# Nanobody recognition of an archaeal signal recognition particle protein

The target was the signal recognition particle 19 kDa protein from an Archaeoglobi archaeon.

Target sequence: MSEMIVYPAYIDATLKKSEGRYIAKRHAVPDPTVEEMMRAAENLGILIEVEREKAYPRQWWKKGRLRVKKTKSKGVVLREIAEEIRKMRAQRS

Starting nanobody, numbered sequentially rather than by an antibody scheme: EVQLLESGGGLVQAGDSLRLSCAASGRTFSDYGFGWFRQAPGKEREFVAAIMRSGVLKYYADSVKGRFTISRDNAKNTVYLQMNSLKPEDTAIYYCAALRYLLDDSYYRPSGYDYWGQGTQVTVSS

Computed backbone of the complex, before any changes:
């Protein structure tokens, strides 16, 4: 099974692509936390590991990254995580 | 729907170990996270430990950290709670519960769980 690393920056709508966002802004979510991402990946059934001490090189203040199953292309997996976060945020009451 | 059956409870002495089991019936065991809750006489049901569907995310109440270990065996459709260094204050009915969807901190609230077992009594004498 292929694996991939996912940083918060990859799906962060508040960042430019030059700052680390991988997916289009319209698919991203503002200011995702590693906690939201791990729950999203857990709900999608793709979570392998949470590495809380690791940070994206230019975002030392936003610690954490995930190891997930690469069940689809990188862009598709990232969009699914972002969409799941959006759904989770909308279900909050 | 999921049916849950706890077992392994009993009477033990302080300092002993005990392992609880929660057998789940259903084809979708691997789609669920599970939690253990306990209720002592005169008290509200309280969170003990949880393990999510991946087995990666595990959570423990502060009062049991370092003493209790939650695990799951998807091949046997069973969740375990290993309880070491038991204390009289661990005396309670222990309930297994299943959740399908993890939303924020839903793992430590009874309202976050969809299905519940009948409970198994654990009594720790001093």
């Amino acid at each position: 099974m292929s694996e991939m690393i996912v940083y918060p920056a990859y799906i962060d709508a508040t960042l430019k692509k030059s700052e680390g966002r991988y997916i289009a802004k319209r698919h991203a979510v503002p200011d995702p936390t590693v906690e939201e991402m791990m729950r999203a990946a857990e709900n999608l059934g793709i979570l392998i590991e949470v590495e809380r001490e690791k940070a994206y090189p230019r975002q030392w203040w936003k610690k954490g990254r995930l190891r997930v199953k690469k069940t689809k292309s990188k862009g598709v997996v990232l969009r699914e995580i972002a969409e799941e976060i959006r759904k989770m945020r909308a279900q909050r009451s | 729907e999921v049916q849950l059956l706890e077992s392994g409870g009993g009477l033990v002495q302080a300092g002993d170990s005990l392992r609880l089991s929660c057998a789940a019936s259903g084809r979708t065991f691997s789609d669920y996270g599970f939690g253990w809750f306990r209720q002592a006489p005169g008290k509200e049901r309280e969170f003990v430990a949880a393990i999510m569907r991946s087995g990666v995310l595990k959570y423990y109440a502060d009062s049991v950290k370092g003493r209790f270990t939650i695990s799951r065996d998807n091949a046997k459709n069973t969740v375990y709670l290993q309880m070491n260094s038991l204390k009289p204050e661990d005396t309670a009915i222990y309930y297994c519960a299943a959740l399908r969807y993890l939303l924020d901190d839903s793992y430590y609230r009874p309202s976050g769980y969809d299905y519940w077992g009948q409970g198994t009594q654990v009594t720790v004498s001093s």

Every structure and outcome below came from a computational prediction of the interface, and none was measured in a laboratory.

## 1. S54→D

In the nanobody's CDR2, S54 hydrogen-bonded to target E42 through both backbone and side chain. With aspartate there, predicted affinity fell sharply. No reliable binding pose emerged, probably because a hydroxyl donor had given way to a negative charge facing the glutamate.

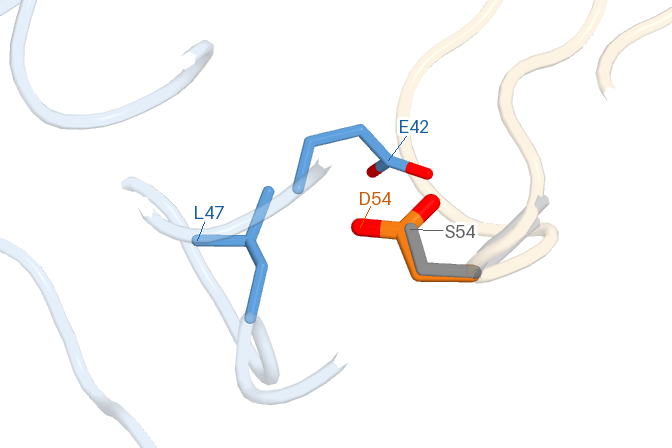
S54→D laid onto the earlier pose near E42 and L47, with the old side chain gray, the new one orange and target residues blue. Only one of the repeated predictions is pictured each time, with dashes for its possible hydrogen bonds; some don't hold up in repeat predictions, and the text doesn't count them.

## 2. Y59→L

Y59 of CDR2 only grazed target M38. The leucine variant ranked far lower than the starting design and could not be placed with confidence. So slight a contact did not explain the loss; the tyrosine may have supported the nanobody's own loops.

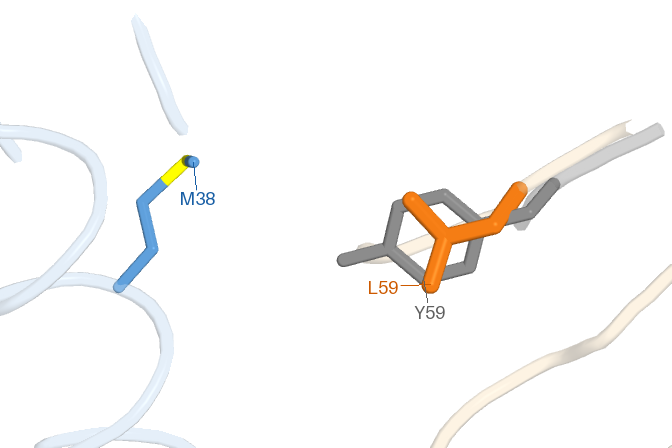
Y59→L beside target M38.

## 3. D104→H

In CDR3, D104 lay against target R92 in a salt bridge, while its backbone hydrogen-bonded to target R39. Histidine left the ranking essentially unchanged and was not adopted. Only the backbone bond survived, suggesting that the salt bridge contributed little overall.

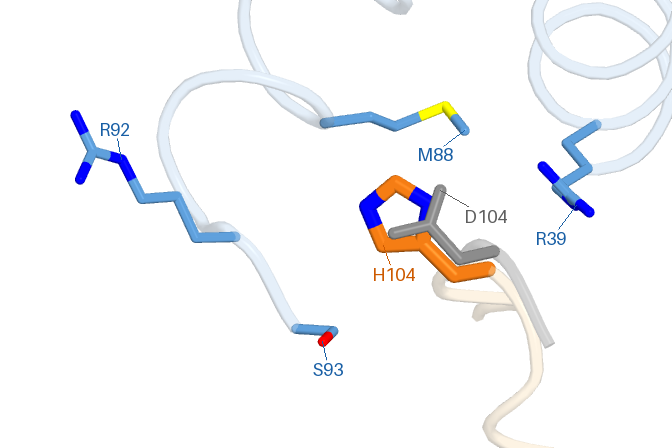
D104→H with target R39, M88 and R92.

## 4. R53→F, S54→D and Y101→R

R53 of CDR2 hydrogen-bonded to target E42 and the backbone of N43, and S54 also engaged E42. In CDR3, Y101 rested on target N43 and E84, hydrogen-bonding to the latter. Together the mutations ranked far below the starting design, leaving the pose uncertain. S54→D, already damaging alone, could have accounted for this, so the others could not be judged.

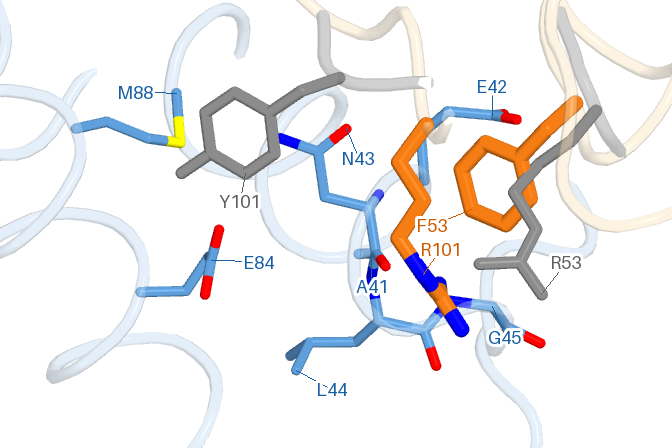
R53→F and Y101→R laid onto the earlier pose, near target E42, N43 and E84.

## 5. L57→Y

L57 of CDR2 nestled against target M38, E42 and L47. Predicted affinity fell steeply with tyrosine, and no dependable pose was found. The larger, rigid ring probably fitted this partly hydrophobic patch poorly.

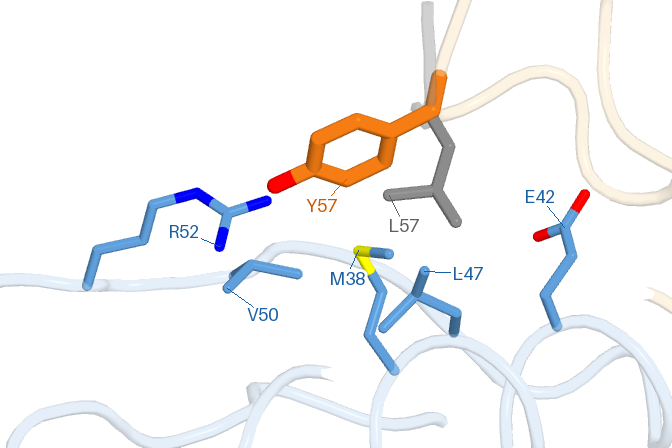
L57→Y among target M38, E42 and L47.

## 6. L102→F

L102 of CDR3 leaned on target R39, with its backbone hydrogen-bonded to target N43. Phenylalanine ranked lower than the starting leucine. It kept those interactions and also reached target E42, so lost contacts were not the explanation. The ring may have been too inflexible to settle against the helix.

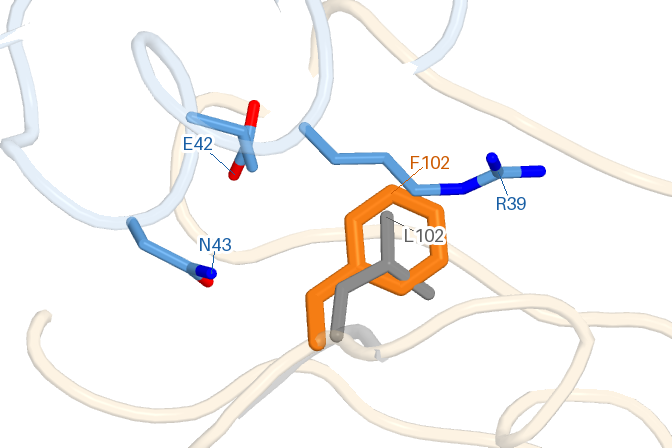
L102→F with target R39, E42 and N43.

## 7. L103→I

The neighbouring L103 contacted M88 and Q91 on a target helix. Predicted affinity held steady with isoleucine, and the starting design was retained. The new side chain merely brushed Q91, implying that leucine's packing was dispensable.

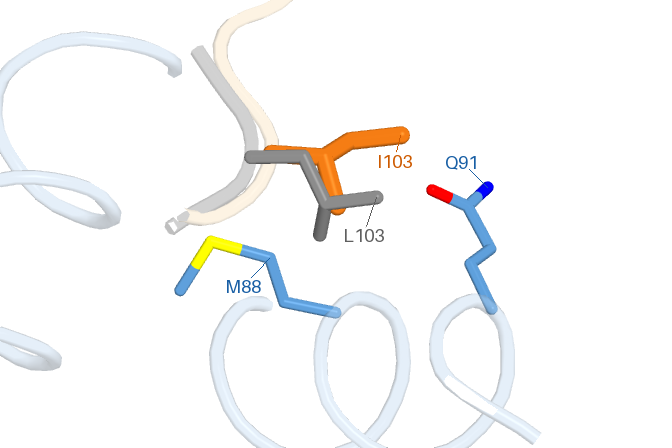
L103→I near target M88 and Q91.

## 8. L103→V

This step shortened the same leucine, which lay against target M88 and Q91. The variant ranked about level with the starting design and was not kept. Valine also made only a glancing contact with Q91, again suggesting a tolerant position.

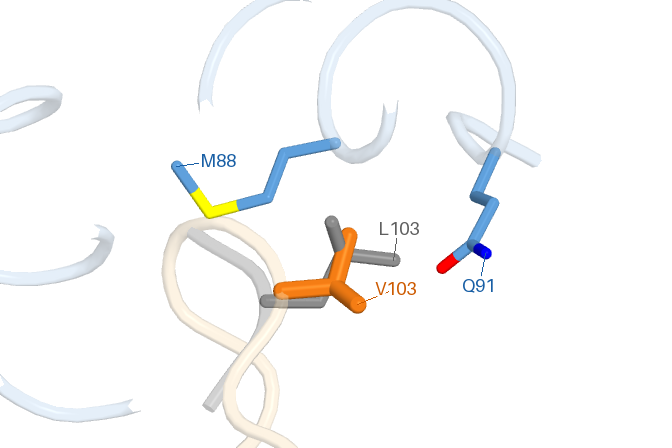
L103→V near target M88 and Q91.

## 9. L57→F

Phenylalanine replaced the CDR2 leucine that touched target M38, E42 and L47. The result ranked far lower than the starting design, with no trustworthy pose. Since tyrosine had behaved alike, aromatic bulk or shape seemed a likelier cause than tyrosine's hydroxyl.

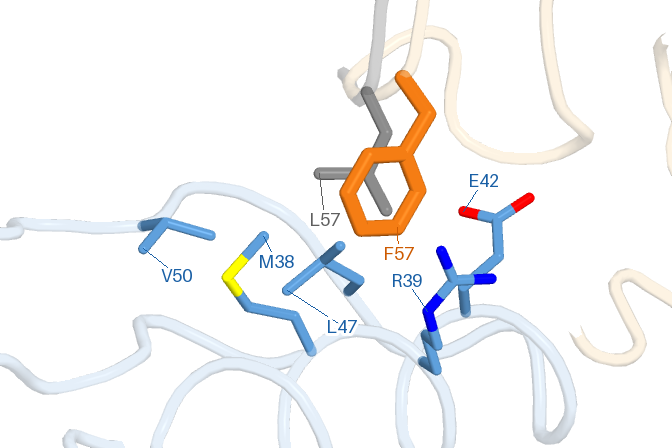
L57→F among target M38, E42 and L47.

## 10. D104→Y

Tyrosine replaced the CDR3 aspartate that paired with target R92 and bonded through its backbone to target R39. Predicted affinity rose greatly, and this became the best design so far.

Y104 kept the backbone bond, hydrogen-bonded to target E36, and packed against E36, M88 and R92. A long aromatic side chain with a polar tip apparently bridged these helical stretches of the target, which neither aspartate nor histidine had done in the same way.

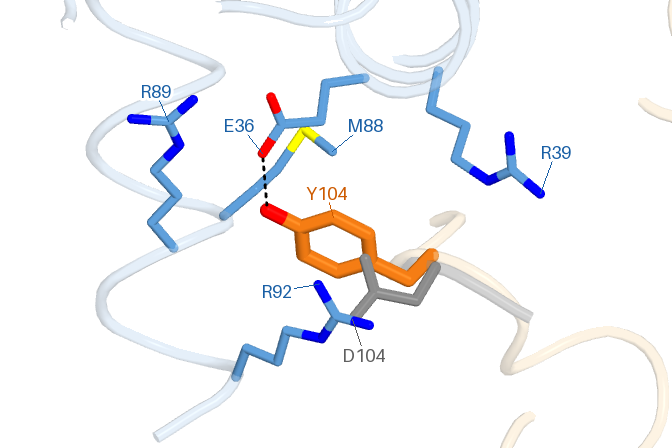
D104→Y with target E36, R39, M88 and R92.

## 11. Y101→R

In the design now carrying Y104, Y101 touched target N43 and hydrogen-bonded to target E84. Arginine ranked far lower and was set aside. It still met N43, formed a salt bridge with E84 and hydrogen-bonded to target Q91. These plausible contacts did not account for the fall.

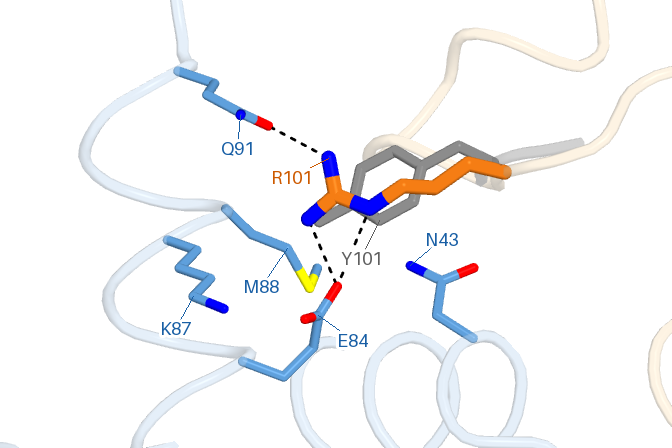
Y101→R with target N43, E84 and Q91.

## 12. L102→F, L103→V and D105→G

Within CDR3, L102 engaged target R39 and N43, L103 touched target M88 and Q91, and D105 formed a salt bridge with R39. Predicted affinity fell far below that of the best design so far, and the pose became unreliable. Glycine removed a complementary charge and may have loosened the loop, but it was never tried alone, and L102→F had already been unfavorable.

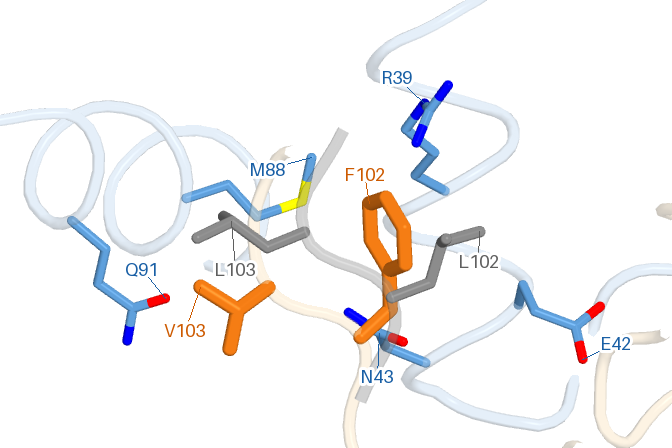
L102→F and L103→V with target R39, N43, M88 and Q91.

## 13. S54→P

S54 still held target E42 through its backbone and hydroxyl. Proline ranked far below the best design so far and gave no convincing pose. Having neither a backbone NH nor a hydroxyl, it presumably could not supply the donors that E42 accepted.

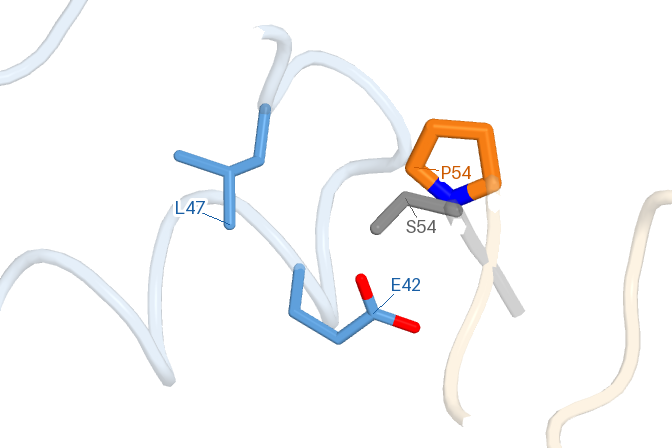
S54→P beside target E42 and L47.

## 14. S54→T, L102→M and L103→V

These mutations altered the serine bonded to target E42, the leucine at target R39 and N43, and the leucine against target M88 and Q91. Predicted affinity rose, and all three joined Y104 in the best design so far.

T54 preserved serine's hydrogen bonds and added packing against target E42 and G45. M102 kept leucine's contacts and reached E42, while V103 rested on Q91 alone. Elsewhere, nanobody R53 gained contact with target G45, and Y101 with target M88. Threonine's extra methyl and methionine's flexibility may have improved the fit, but no single mutation could be credited.

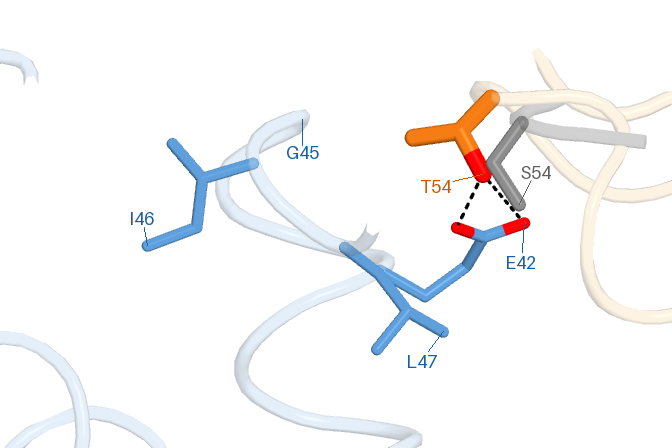
S54→T with target E42 and G45.

## 15. Y101→R

Y101 now lay against target N43, E84 and M88, still hydrogen-bonded to E84. The arginine variant ranked higher and was carried forward.

R101 touched N43, paired its charge with E84 and hydrogen-bonded to target Q91, just as in step 11, where it had ranked far lower. Its own contacts therefore did not explain the reversal. The mutations from step 14, two of them close by in CDR3, may have helped the loop accommodate it.

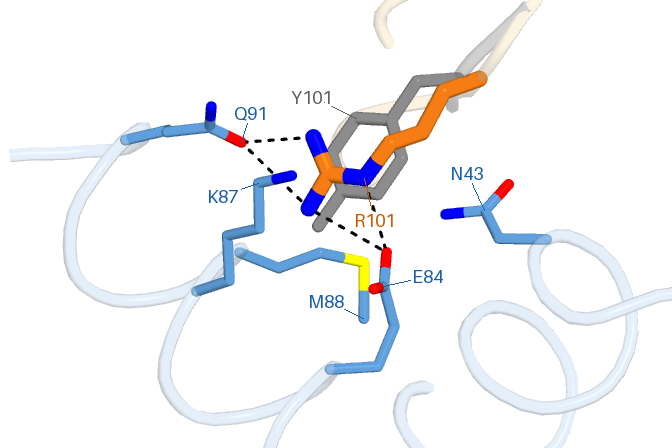
Y101→R with target N43, E84, M88 and Q91.

## 16. M102→S

M102 lay across target R39 and E42, with a backbone hydrogen bond to target N43. Serine brought a large fall in predicted affinity and was discarded. Only the backbone bond remained. Nanobody Y104 also lost its packing against target E36, and D105 its salt bridge with R39, suggesting that methionine had helped position the rest of CDR3.

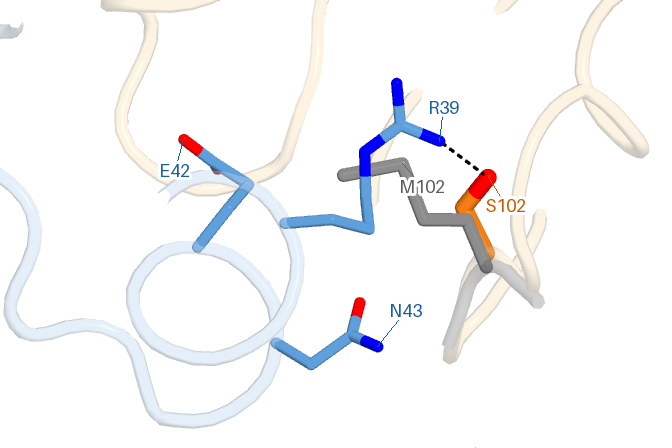
M102→S with target R39, E42 and N43.

## The final design and what the predictions favored

The best design overall came from step 15 and ranked far higher than the start. It carried S54→T, Y101→R, L102→M, L103→V and D104→Y, and its interface was predicted with confidence.

Final sequence: EVQLLESGGGLVQAGDSLRLSCAASGRTFSDYGFGWFRQAPGKEREFVAAIMRTGVLKYYADSVKGRFTISRDNAKNTVYLQMNSLKPEDTAIYYCAALRRMVYDSYYRPSGYDYWGQGTQVTVSS

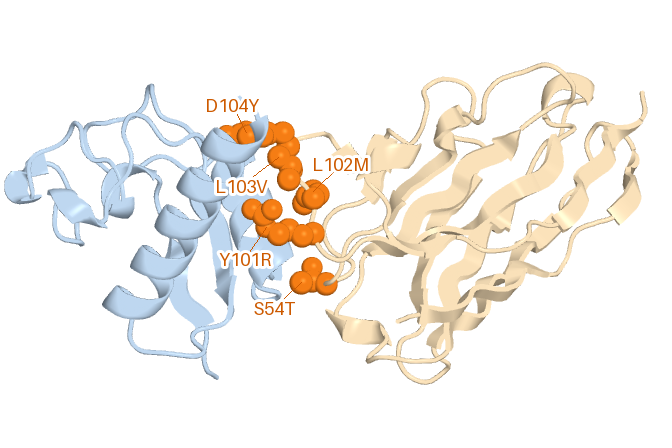
The final complex, with the target pale blue, the nanobody pale orange and side chains that differ from the start as orange spheres.

In CDR2, the predictions favored a small hydroxyl-bearing residue at 54, serine or threonine, donating hydrogen bonds to target E42 alongside nanobody R53. Leucine suited position 57, against target M38 and L47, and tyrosine at 59 was preferred to leucine despite its scant contact.

In CDR3, the clearest single gain came from tyrosine at 104, reaching from target E36 to M88 and R92. Position 102 favored a sizeable nonaromatic hydrophobic side chain, leucine or methionine, against target R39, with D105 supplying a countercharge. Position 103 tolerated leucine, isoleucine or valine. Position 101 favored a hydrogen-bond donor for target E84, with arginine preferred to tyrosine only alongside T54, M102 and V103.

The predictions disfavored aspartate or proline at 54, aromatic rings at 57, and both phenylalanine and the much smaller serine at 102.